# Varying an antibody Fv against a head decoration protein

The target was a head decoration protein from a bacterial source, or possibly one domain of it: MTEKYPKEAHYIPHQLRAGDFPVVTESVIFGANQVLQAGAVVGVNAEGHYVLSVAAAEDTSKNPVAICYHDIVTDDSPAHGVVQLTGEVLGEQLQLGEGHTVSSVKAALRPLSIFVR

The starting antibody Fv, which served as the first template: VH: QVQLQQSGPRLVRPSQTLSLTCAISGDSIKNNIQIWSWIRQSPSRGLEWLGRTIVYSFVKNDYAVSVKSRITVNPDTSRNQFTLQLNSVTPEDTALYYCARSPQRSSNLSALYFDYWGQGTLVTVSS VL: QSALTQPASVSGSPGQSITISCTGTSSDVGKLKYVNWYQQHPDKAPKVLLYEVSKRPSGVSSRFSGSKSGNTASLTISGLQAEDQADYHCSSATSKGLVVFGGGTKLTVL

This is the structural model for those sequences.
Amino acid sequence: MTEKYPKEAHYIPHQLRAGDFPVVTESVIFGANQVLQAGAVVGVNAEGHYVLSVAAAEDTSKNPVAICYHDIVTDDSPAHGVVQLTGEVLGEQLQLGEGHTVSSVKAALRPLSIFVR
Amino acid sequence: QVQLQQSGPRLVRPSQTLSLTCAISGDSIKNNIQIWSWIRQSPSRGLEWLGRTIVYSFVKNDYAVSVKSRITVNPDTSRNQFTLQLNSVTPEDTALYYCARSPQRSSNLSALYFDYWGQGTLVTVSS
Amino acid sequence: QSALTQPASVSGSPGQSITISCTGTSSDVGKLKYVNWYQQHPDKAPKVLLYEVSKRPSGVSSRFSGSKSGNTASLTISGLQAEDQADYHCSSATSKGLVVFGGGTKLTVL
């Protein structure tokens, strides 16, 4: 039995330095034909892919669930990328799909531990 | 109040390069995820999308297949403008040229529409 | 040849409803997942009327409506008015997001 890596000790110094709610990220699949900047408010479509959240979408992607962590543009194929699942974000730096406002996404994201300031 | 102001020569000789500029006011090419396109219009072909530039931490350009070998669209973030260069023009490139903006509010590049247009520049290609 | 086919002209009298069609003619564009409509008066740039088949931007009259069935999208203008006399263009995109326009339709109001 070998101990591989002390993961939690590595994160504690970052939390103390930031002084903020912990940031959790996750590797995900972004849908095709996306034009996203860091700060884009995303939802998950019926295929399980992350896309810009649009309030009138006919699937679950209408519901904000995460923040795009980096700039990404996808062509006609889905692509790997990273989302932020938790933490503080600046409302004025968000990219919002049609039908969403800073106020509406702030309310929708708060239960997910994403705090729009 | 986004405005797109076009400039450039209106007469170009065959085999030369057509160059047009679109200056942006009321918006920023550098600090916004908006998509900037060139479109032309002629009696024989109607409206024809030529290409676009998308400016992020990097620049991505997409071009119509019909002109891909001859076209370049360049952003100029320091002047808040973008240009069209179309090489090796022929009289068939005579058209009314527009620049236009697409807002990035859709979950798909295939859903883009043009909400602001330049005033148009009629370019004649002849000897 | 455009991948989107529109009738060259349509006409109607004030107060009538008219419909302008836009039909996809290639497998890539023929699905018409997203269709936009533009109105263009003489010597003016096009102005968006509808996007994503049926959505209206702020400031566009509810007299303009859009629908799609199969490979044909339709723009309907109800309560036709003299100022509706213009050219009308549809557009869509390929699966790679390359934009395609229809040939345009001239509407004459009699």
């Amino acid at each position: 039995m070998t101990e591989k890596y002390p993961k939690e000790a590595h994160y504690i110094p970052h939390q103390l330095r930031a002084g903020d709610f912990p940031v959790v990220t996750e590797s995900v699949i972004f849908g095709a034909n996306q034009v996203l900047q860091a700060g884009a408010v995303v939802g998950v479509n019926a295929e399980g892919h992350y896309v810009l959240s649009v309030a009138a979408a006919e699937d679950t992607s209408k519901n904000p669930v995460a923040i795009c962590y980096h700039d990404i543009v996808t062509d006609d194929s889905p692509a790997h990328g990273v989302v932020q699942l938790t933490g503080e974000v600046l409302g004025e730096q968000l990219q919002l799909g049609e039908g969403h406002t800073v106020s509406s996404v702030k309310a929708a994201l708060r239960p997910l531990s994403i705090f729009v300031r | 109040q986004v405005q797109l102001q076009q400039s450039g020569p209106r007469l170009v000789r065959p085999s030369q390069t057509l160059s047009l500029t679109c200056a942006i006011s009321g918006d920023s090419i550098k600090n916004n995820i908006q998509i900037w396109s060139w479109i032309r219009q002629s009696p024989s072909r109607g409206l024809e999308w030529l290409g676009r530039t998308i400016v992020y931490s990097f620049v991505k350009n997409d071009y119509a297949v019909s002109v891909k070998s001859r076209i370049t669209v360049n952003p100029d973030t320091s002047r808040n403008q973008f240009t069209l260069q179309l090489n090796s023009v022929t009289p068939e490139d005579t058209a009314l040229y527009y620049c236009a903006r697409s807002p990035q509010r859709s979950s798909n590049l295939s859903a883009l529409y043009f909400d602001y247009w330049g005033q148009g520049t009629l370019v004649t290609v002849s000897s | 040849q455009s991948a989107l086919t529109q009738p060259a002209s349509v006409s109607g009298s004030p107060g009538q409803s008219i419909t302008i069609s836009c039909t996809g003619t290639s497998s890539d564009v023929g699905k018409l997942k997203y269709v936009n409509w533009y109105q263009q008066h003489p010597d003016k740039a096009p102005k968006v009327l509808l996007y994503e088949v049926s959505k209206r931007p702020s400031g566009v009259s509810s007299r303009f409506s859009g629908s799609k069935s199969g490979n044909t999208a339709s723009l309907t203008i109800s309560g036709l008015q003299a100022e509706d006399q213009a050219d009308y263009h549809c557009s869509s995109a390929t699966s790679k997001g390359l934009v395609v326009f229809g040939g345009g339709t001239k509407l004459t109001v009699l």

The site centred on two target stretches, N33 to Q37 and D71 to D76, each largely strand, along with loop residue E98. The second and third heavy-chain CDR loops (H2 and H3) made most of the contacts, while the light chain reached N33, D76 and E98. Numbering runs sequentially along each chain.

All structures were predicted, and each mutation's effect came from comparing computed interfaces, with nothing measured. Every variant was judged against the template, meaning the best design up to that point.

## 1. Light-chain Y51H

Framework residue Y51 lay against target E98 and hydrogen-bonded to it. The binder with Y51H was predicted to underperform the template. No reliable pose emerged, but the shorter histidine may have failed to reach the carboxylate.

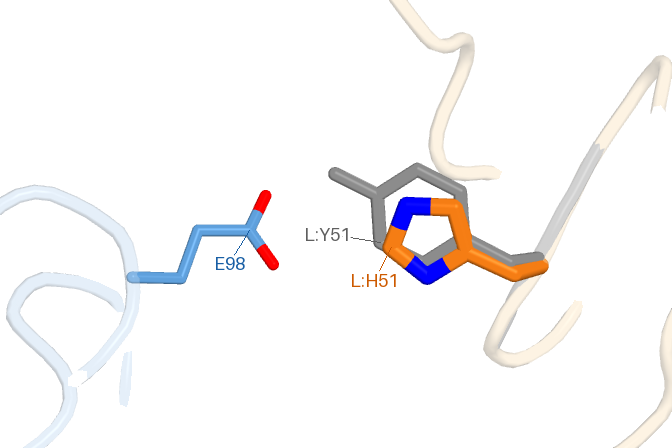
Light-chain Y51H overlaid on the template's pose near target E98, with the old side chain gray, the new one orange and target residues blue. Each close-up shows one of several predicted models, with close polar atoms joined by dashes; the description keeps to bonds found in a majority of the models.

## 2. Heavy-chain Y56D

Y56 in H2 contacted target V35, L36, D71 and V73 and hydrogen-bonded to the L36 backbone. Engineered into the template, Y56D loosened predicted binding. The resulting pose was uncertain. Aspartate probably could not cover this largely nonpolar patch, and may have been repelled by D71.

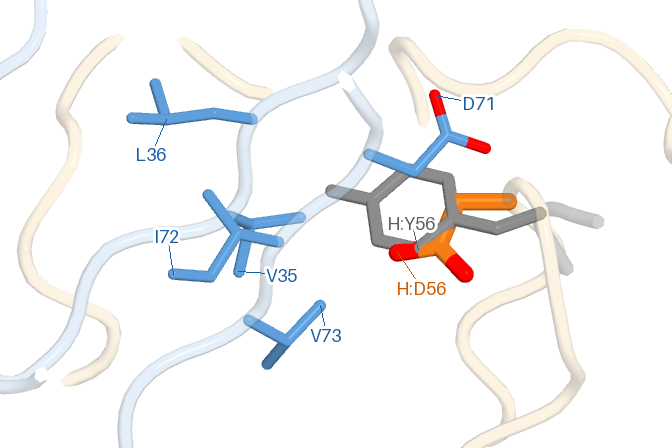
Heavy-chain Y56D overlaid on the template's pose, with target V35, L36, D71, I72 and V73.

## 3. Heavy-chain S107Y

S107 in H3 made a backbone hydrogen bond to target Q34. In the model, S107Y left the binder holding the target less tightly. The complex could not be placed with confidence, perhaps because the ring lacked room.

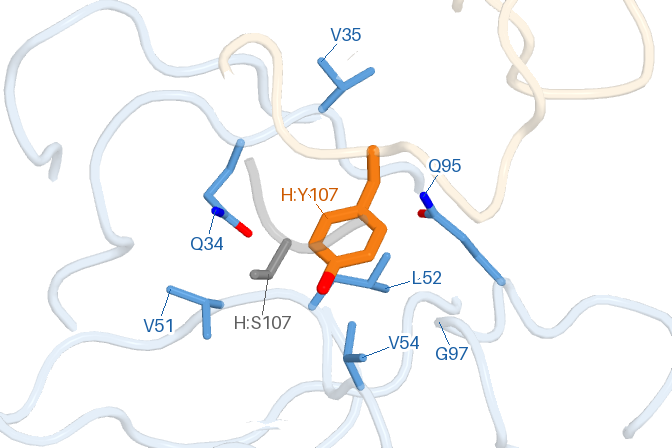
Heavy-chain S107Y overlaid on the template's pose, among target residues including Q34, V35 and L52.

## 4. Heavy-chain S107G

S107G removed the side chain of the same serine beside target Q34. This pushed computed binding sharply upward, and the variant became the template.

G107 formed a backbone-to-backbone hydrogen bond with target V35. Heavy-chain I33, Y56 and F58 gained contacts with target Q95, Q37 and I72, respectively, while heavy-chain I54 lost V35. Glycine's small size and conformational freedom probably let the loop settle against the target strand.

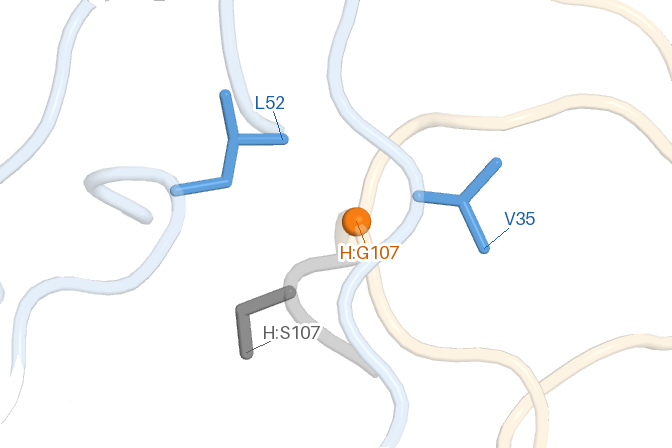
Heavy-chain S107G near target V35 and L52, with the old binder overlaid on the new pose.

## 5. Heavy-chain F58Y

F58 in H2 rested on target D71, I72 and V73. Predicted binding by the F58Y variant trailed that of the template. Tyrosine kept no stable target contact, suggesting that its hydroxyl, which is costly to bury without a partner, did not suit this surface.

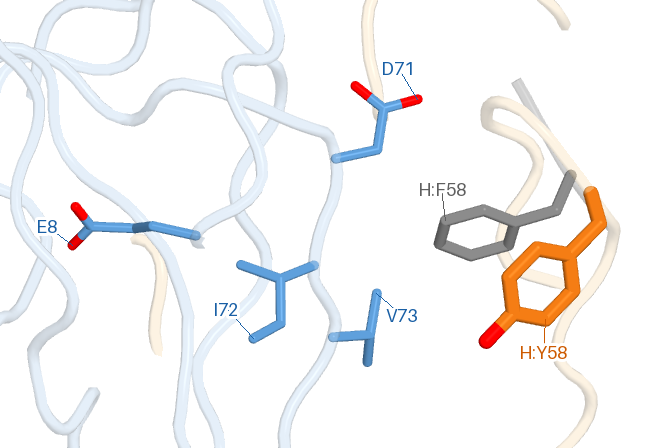
Heavy-chain F58Y with target E8, D71, I72 and V73.

## 6. Heavy-chain G107L

G107 bonded to the backbone of target V35. With G107L, modelled binding deteriorated greatly relative to the template. No dependable pose was found, consistent with a side chain obstructing the close approach of the two backbones.

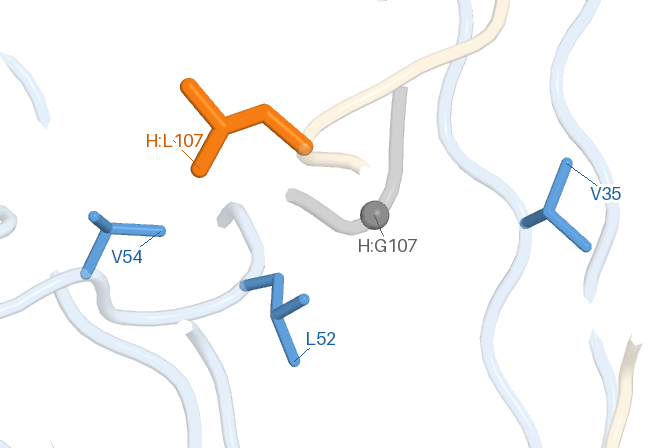
Heavy-chain G107L with target V35, L52 and V54.

## 7. Heavy-chain K60R

K60 in H2 touched target V73, but in this template lacked its original salt bridge to D75. The binder with K60R was predicted to outbind the template, and the mutation was carried forward.

R60 kept the V73 contact and formed a salt bridge with D75, while heavy-chain I54 regained target V35. Arginine's longer reach and broad charged group probably made it easier to engage V73 and D75 together.

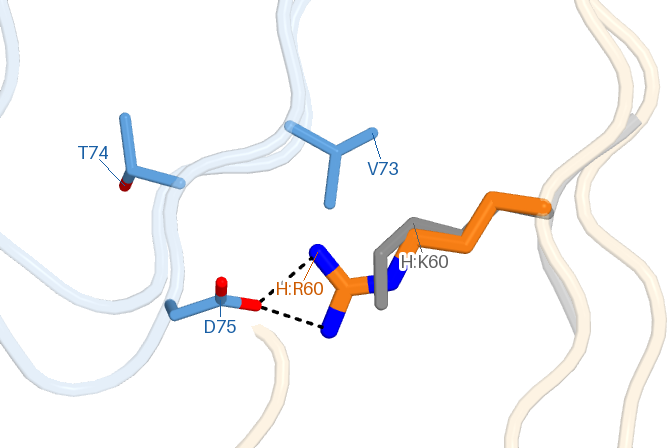
Heavy-chain K60R with target V73, T74 and D75.

## 8. Heavy-chain Q104W

Q104 in H3 only grazed target V35 and Q95. Introduced into the template, Q104W greatly loosened predicted binding. Its pose was unresolved. Light contact need not mean spare room, and tryptophan was probably too bulky.

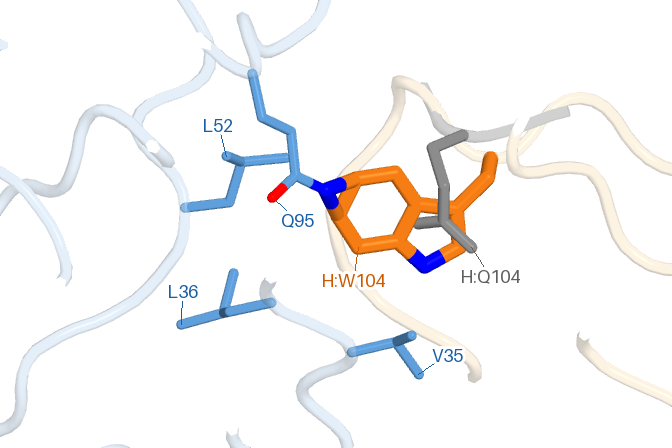
Heavy-chain Q104W with target V35, L36, L52 and Q95.

## 9. Heavy-chain Q104L

Q104L put a nonpolar side chain where glutamine had skimmed target V35 and Q95. By prediction, it left the binder attached less tightly. Leucine did pack against V35, so the contacts did not explain the decline. Glutamine's polar amide, which bonded to the V35 backbone in the starting design, may have mattered.

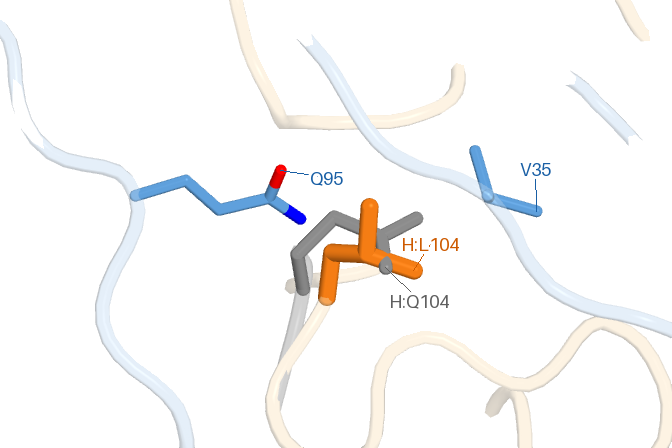
Heavy-chain Q104L with target V35 and Q95.

## 10. Heavy-chain F58E

F58E replaced the ring lying on target D71, I72 and V73 with an acid. It pushed computed binding downward.

E58 found no lasting contact. Heavy-chain Y56 lost its packing against target L36 and Q37, and heavy-chain N108 lost N33, although heavy-chain Q104 engaged target V35 and heavy-chain R105 gained a salt bridge to target E98. Losing the ring and adding negative charge near D71 probably shifted the interface.

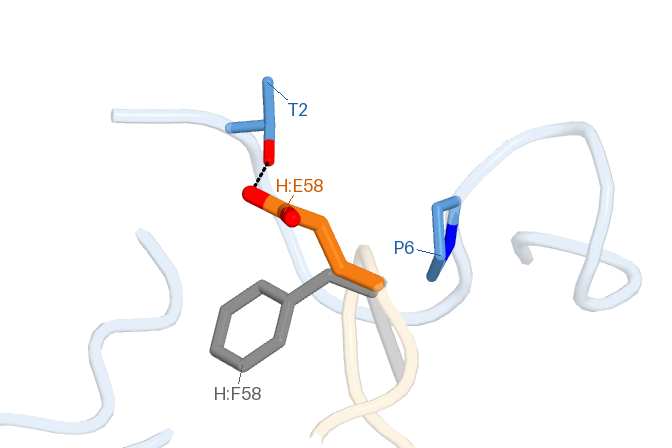
Heavy-chain F58E near target T2 and P6, with the old binder overlaid on the new pose.

## 11. Heavy-chain N32D

N32, in the first heavy-chain CDR, brushed target Q37. Modelled binding by the N32D variant fell short of the template's. Aspartate touched Q37 just as lightly, leaving no clear explanation, though extra negative charge may have been unwelcome at this acidic site.

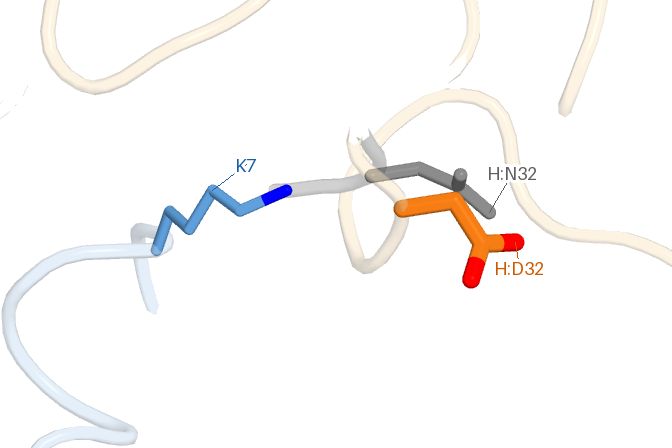
Heavy-chain N32D near target K7, with the old binder overlaid on the new pose.

## 12. Heavy-chain S110L

S110 in H3 made only glancing contact with target N33. With S110L, predicted binding improved, and this variant became the template.

L110 packed against N33, although heavy-chain I35 and I54 lost their packing against target V35, as did heavy-chain N108 against N33. Leucine's larger surface probably covered N33 well enough to outweigh those losses.

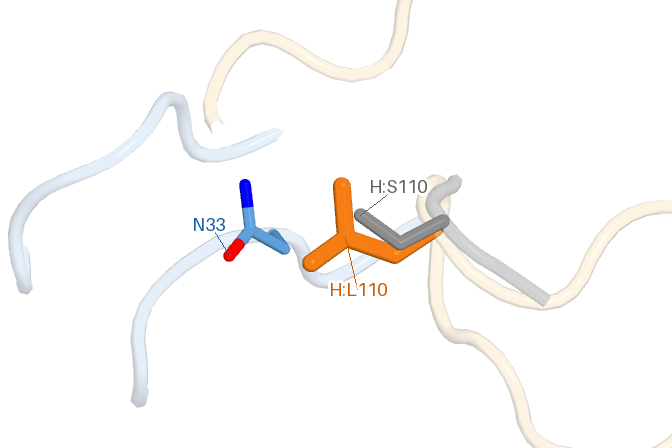
Heavy-chain S110L near target N33, with the old binder overlaid on the new pose.

## 13. Heavy-chain N108L

N108 in H3 lightly touched target N33, Q34 and V35. The binder with N108L was predicted to underperform the template by a wide margin.

Leucine made the same faint contacts, but heavy-chain N32 lost its backbone hydrogen bond to target Q37, and heavy-chain R105 lost its backbone bond and packing with target E98. Asparagine readily adopts turn conformations, so it may have supported the loop's shape.

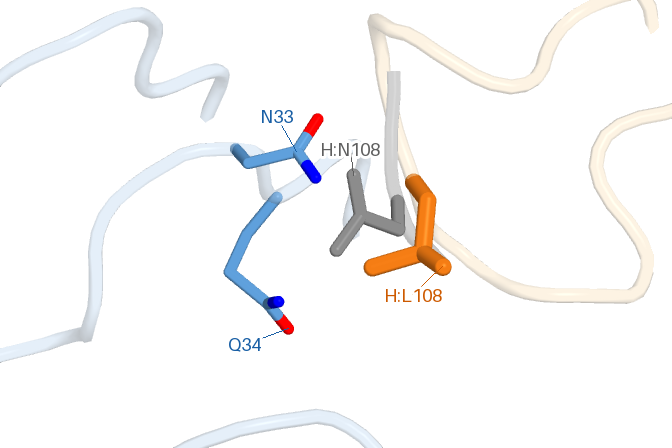
Heavy-chain N108L with target N33 and Q34.

## 14. Light-chain S95Y

S95, in the third light-chain CDR, scarcely reached target N33 and D76. Built into the template, S95Y roughly preserved predicted binding and was not retained. Tyrosine packed against D76 while heavy-chain L109 lost its packing against N33, so gain and loss may have cancelled.

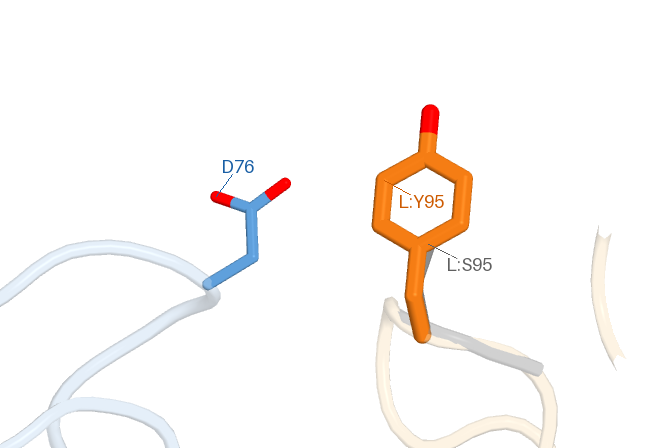
Light-chain S95Y with target D76.

## 15. Heavy-chain L109R

L109 in H3 sat against target N33 and V35 and shared a backbone-to-backbone hydrogen bond with N33. In the model, L109R left the binder holding on far less tightly. No trustworthy pose resulted. A long, charged side chain probably could not replace leucine against the nonpolar V35.

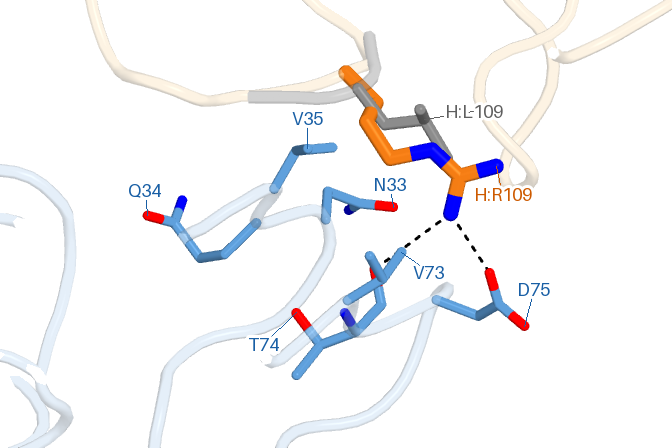
Heavy-chain L109R among target residues including N33, V35, V73 and D75.

## 16. Heavy-chain G107F

G107F placed an aromatic ring where glycine met the backbone of target V35. It drove computed binding steeply downward. The pose was uncertain, and crowding was the likely cause, as with tyrosine and leucine here.

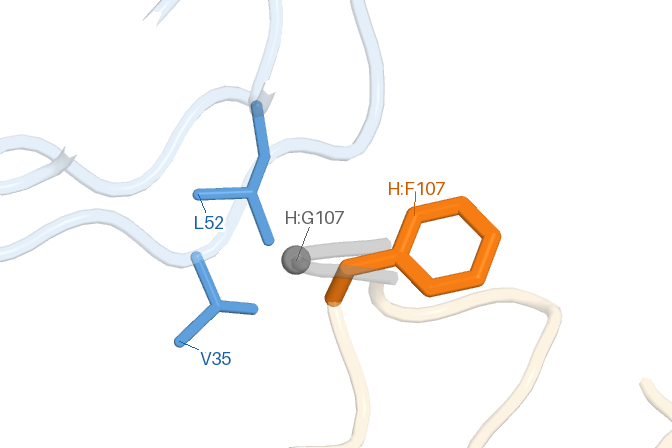
Heavy-chain G107F with target V35 and L52.

## 17. Heavy-chain L110F

L110 lay against target N33. Predicted binding by the L110F variant lagged far behind the template's. No convincing pose emerged. The larger, rigid ring may not have fitted the space that leucine filled.

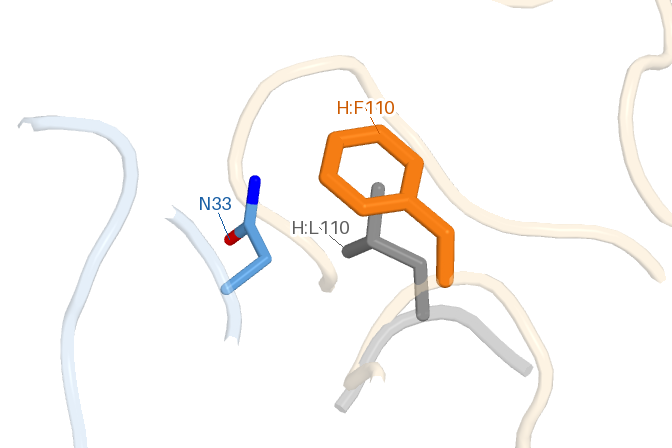
Heavy-chain L110F with target N33.

## What the predictions favored

The best design carried heavy-chain K60R + S107G + S110L and was predicted to bind far better than the start, with a confidently modelled interface.

Its sequence was: VH: QVQLQQSGPRLVRPSQTLSLTCAISGDSIKNNIQIWSWIRQSPSRGLEWLGRTIVYSFVRNDYAVSVKSRITVNPDTSRNQFTLQLNSVTPEDTALYYCARSPQRSGNLLALYFDYWGQGTLVTVSS VL: QSALTQPASVSGSPGQSITISCTGTSSDVGKLKYVNWYQQHPDKAPKVLLYEVSKRPSGVSSRFSGSKSGNTASLTISGLQAEDQADYHCSSATSKGLVVFGGGTKLTVL

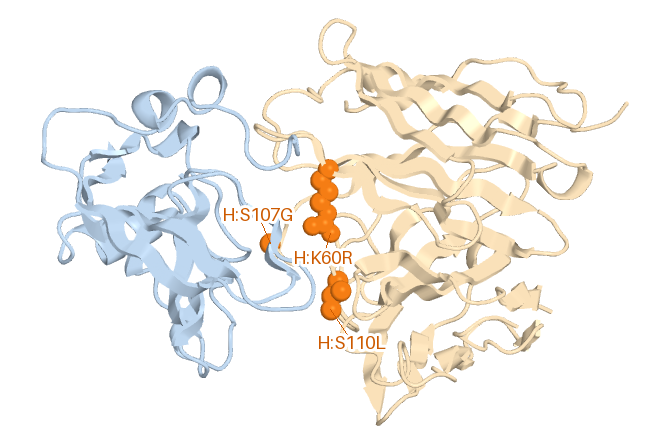
The final complex, with the target pale blue, the binder pale orange and heavy-chain K60R + S107G + S110L as orange spheres.

Along target N33 to V35, the predictions favored close backbone pairing with H3. That meant glycine at heavy-chain 107 and leucines at 109 and 110, with heavy-chain Q104 and N108 left polar despite their modest contacts.

In H2, they favored heavy-chain Y56 spanning the two target stretches, F58 against target D71 to V73, and arginine at heavy-chain 60 to reach target D75. Light-chain Y51 was preferred over histidine beside target E98. Heavy-chain R105 and light-chain K55 also held E98, and light-chain K96 paired with target D76, though these basic residues were never varied.

The predictions disfavored bulky side chains at heavy-chain 107, tryptophan at 104, leucine at 104 or 108, arginine at 109 and phenylalanine at 110. They also went against an added hydroxyl at heavy-chain 58, and against acids at heavy-chain 32, 56 or 58, facing a site that was already acidic.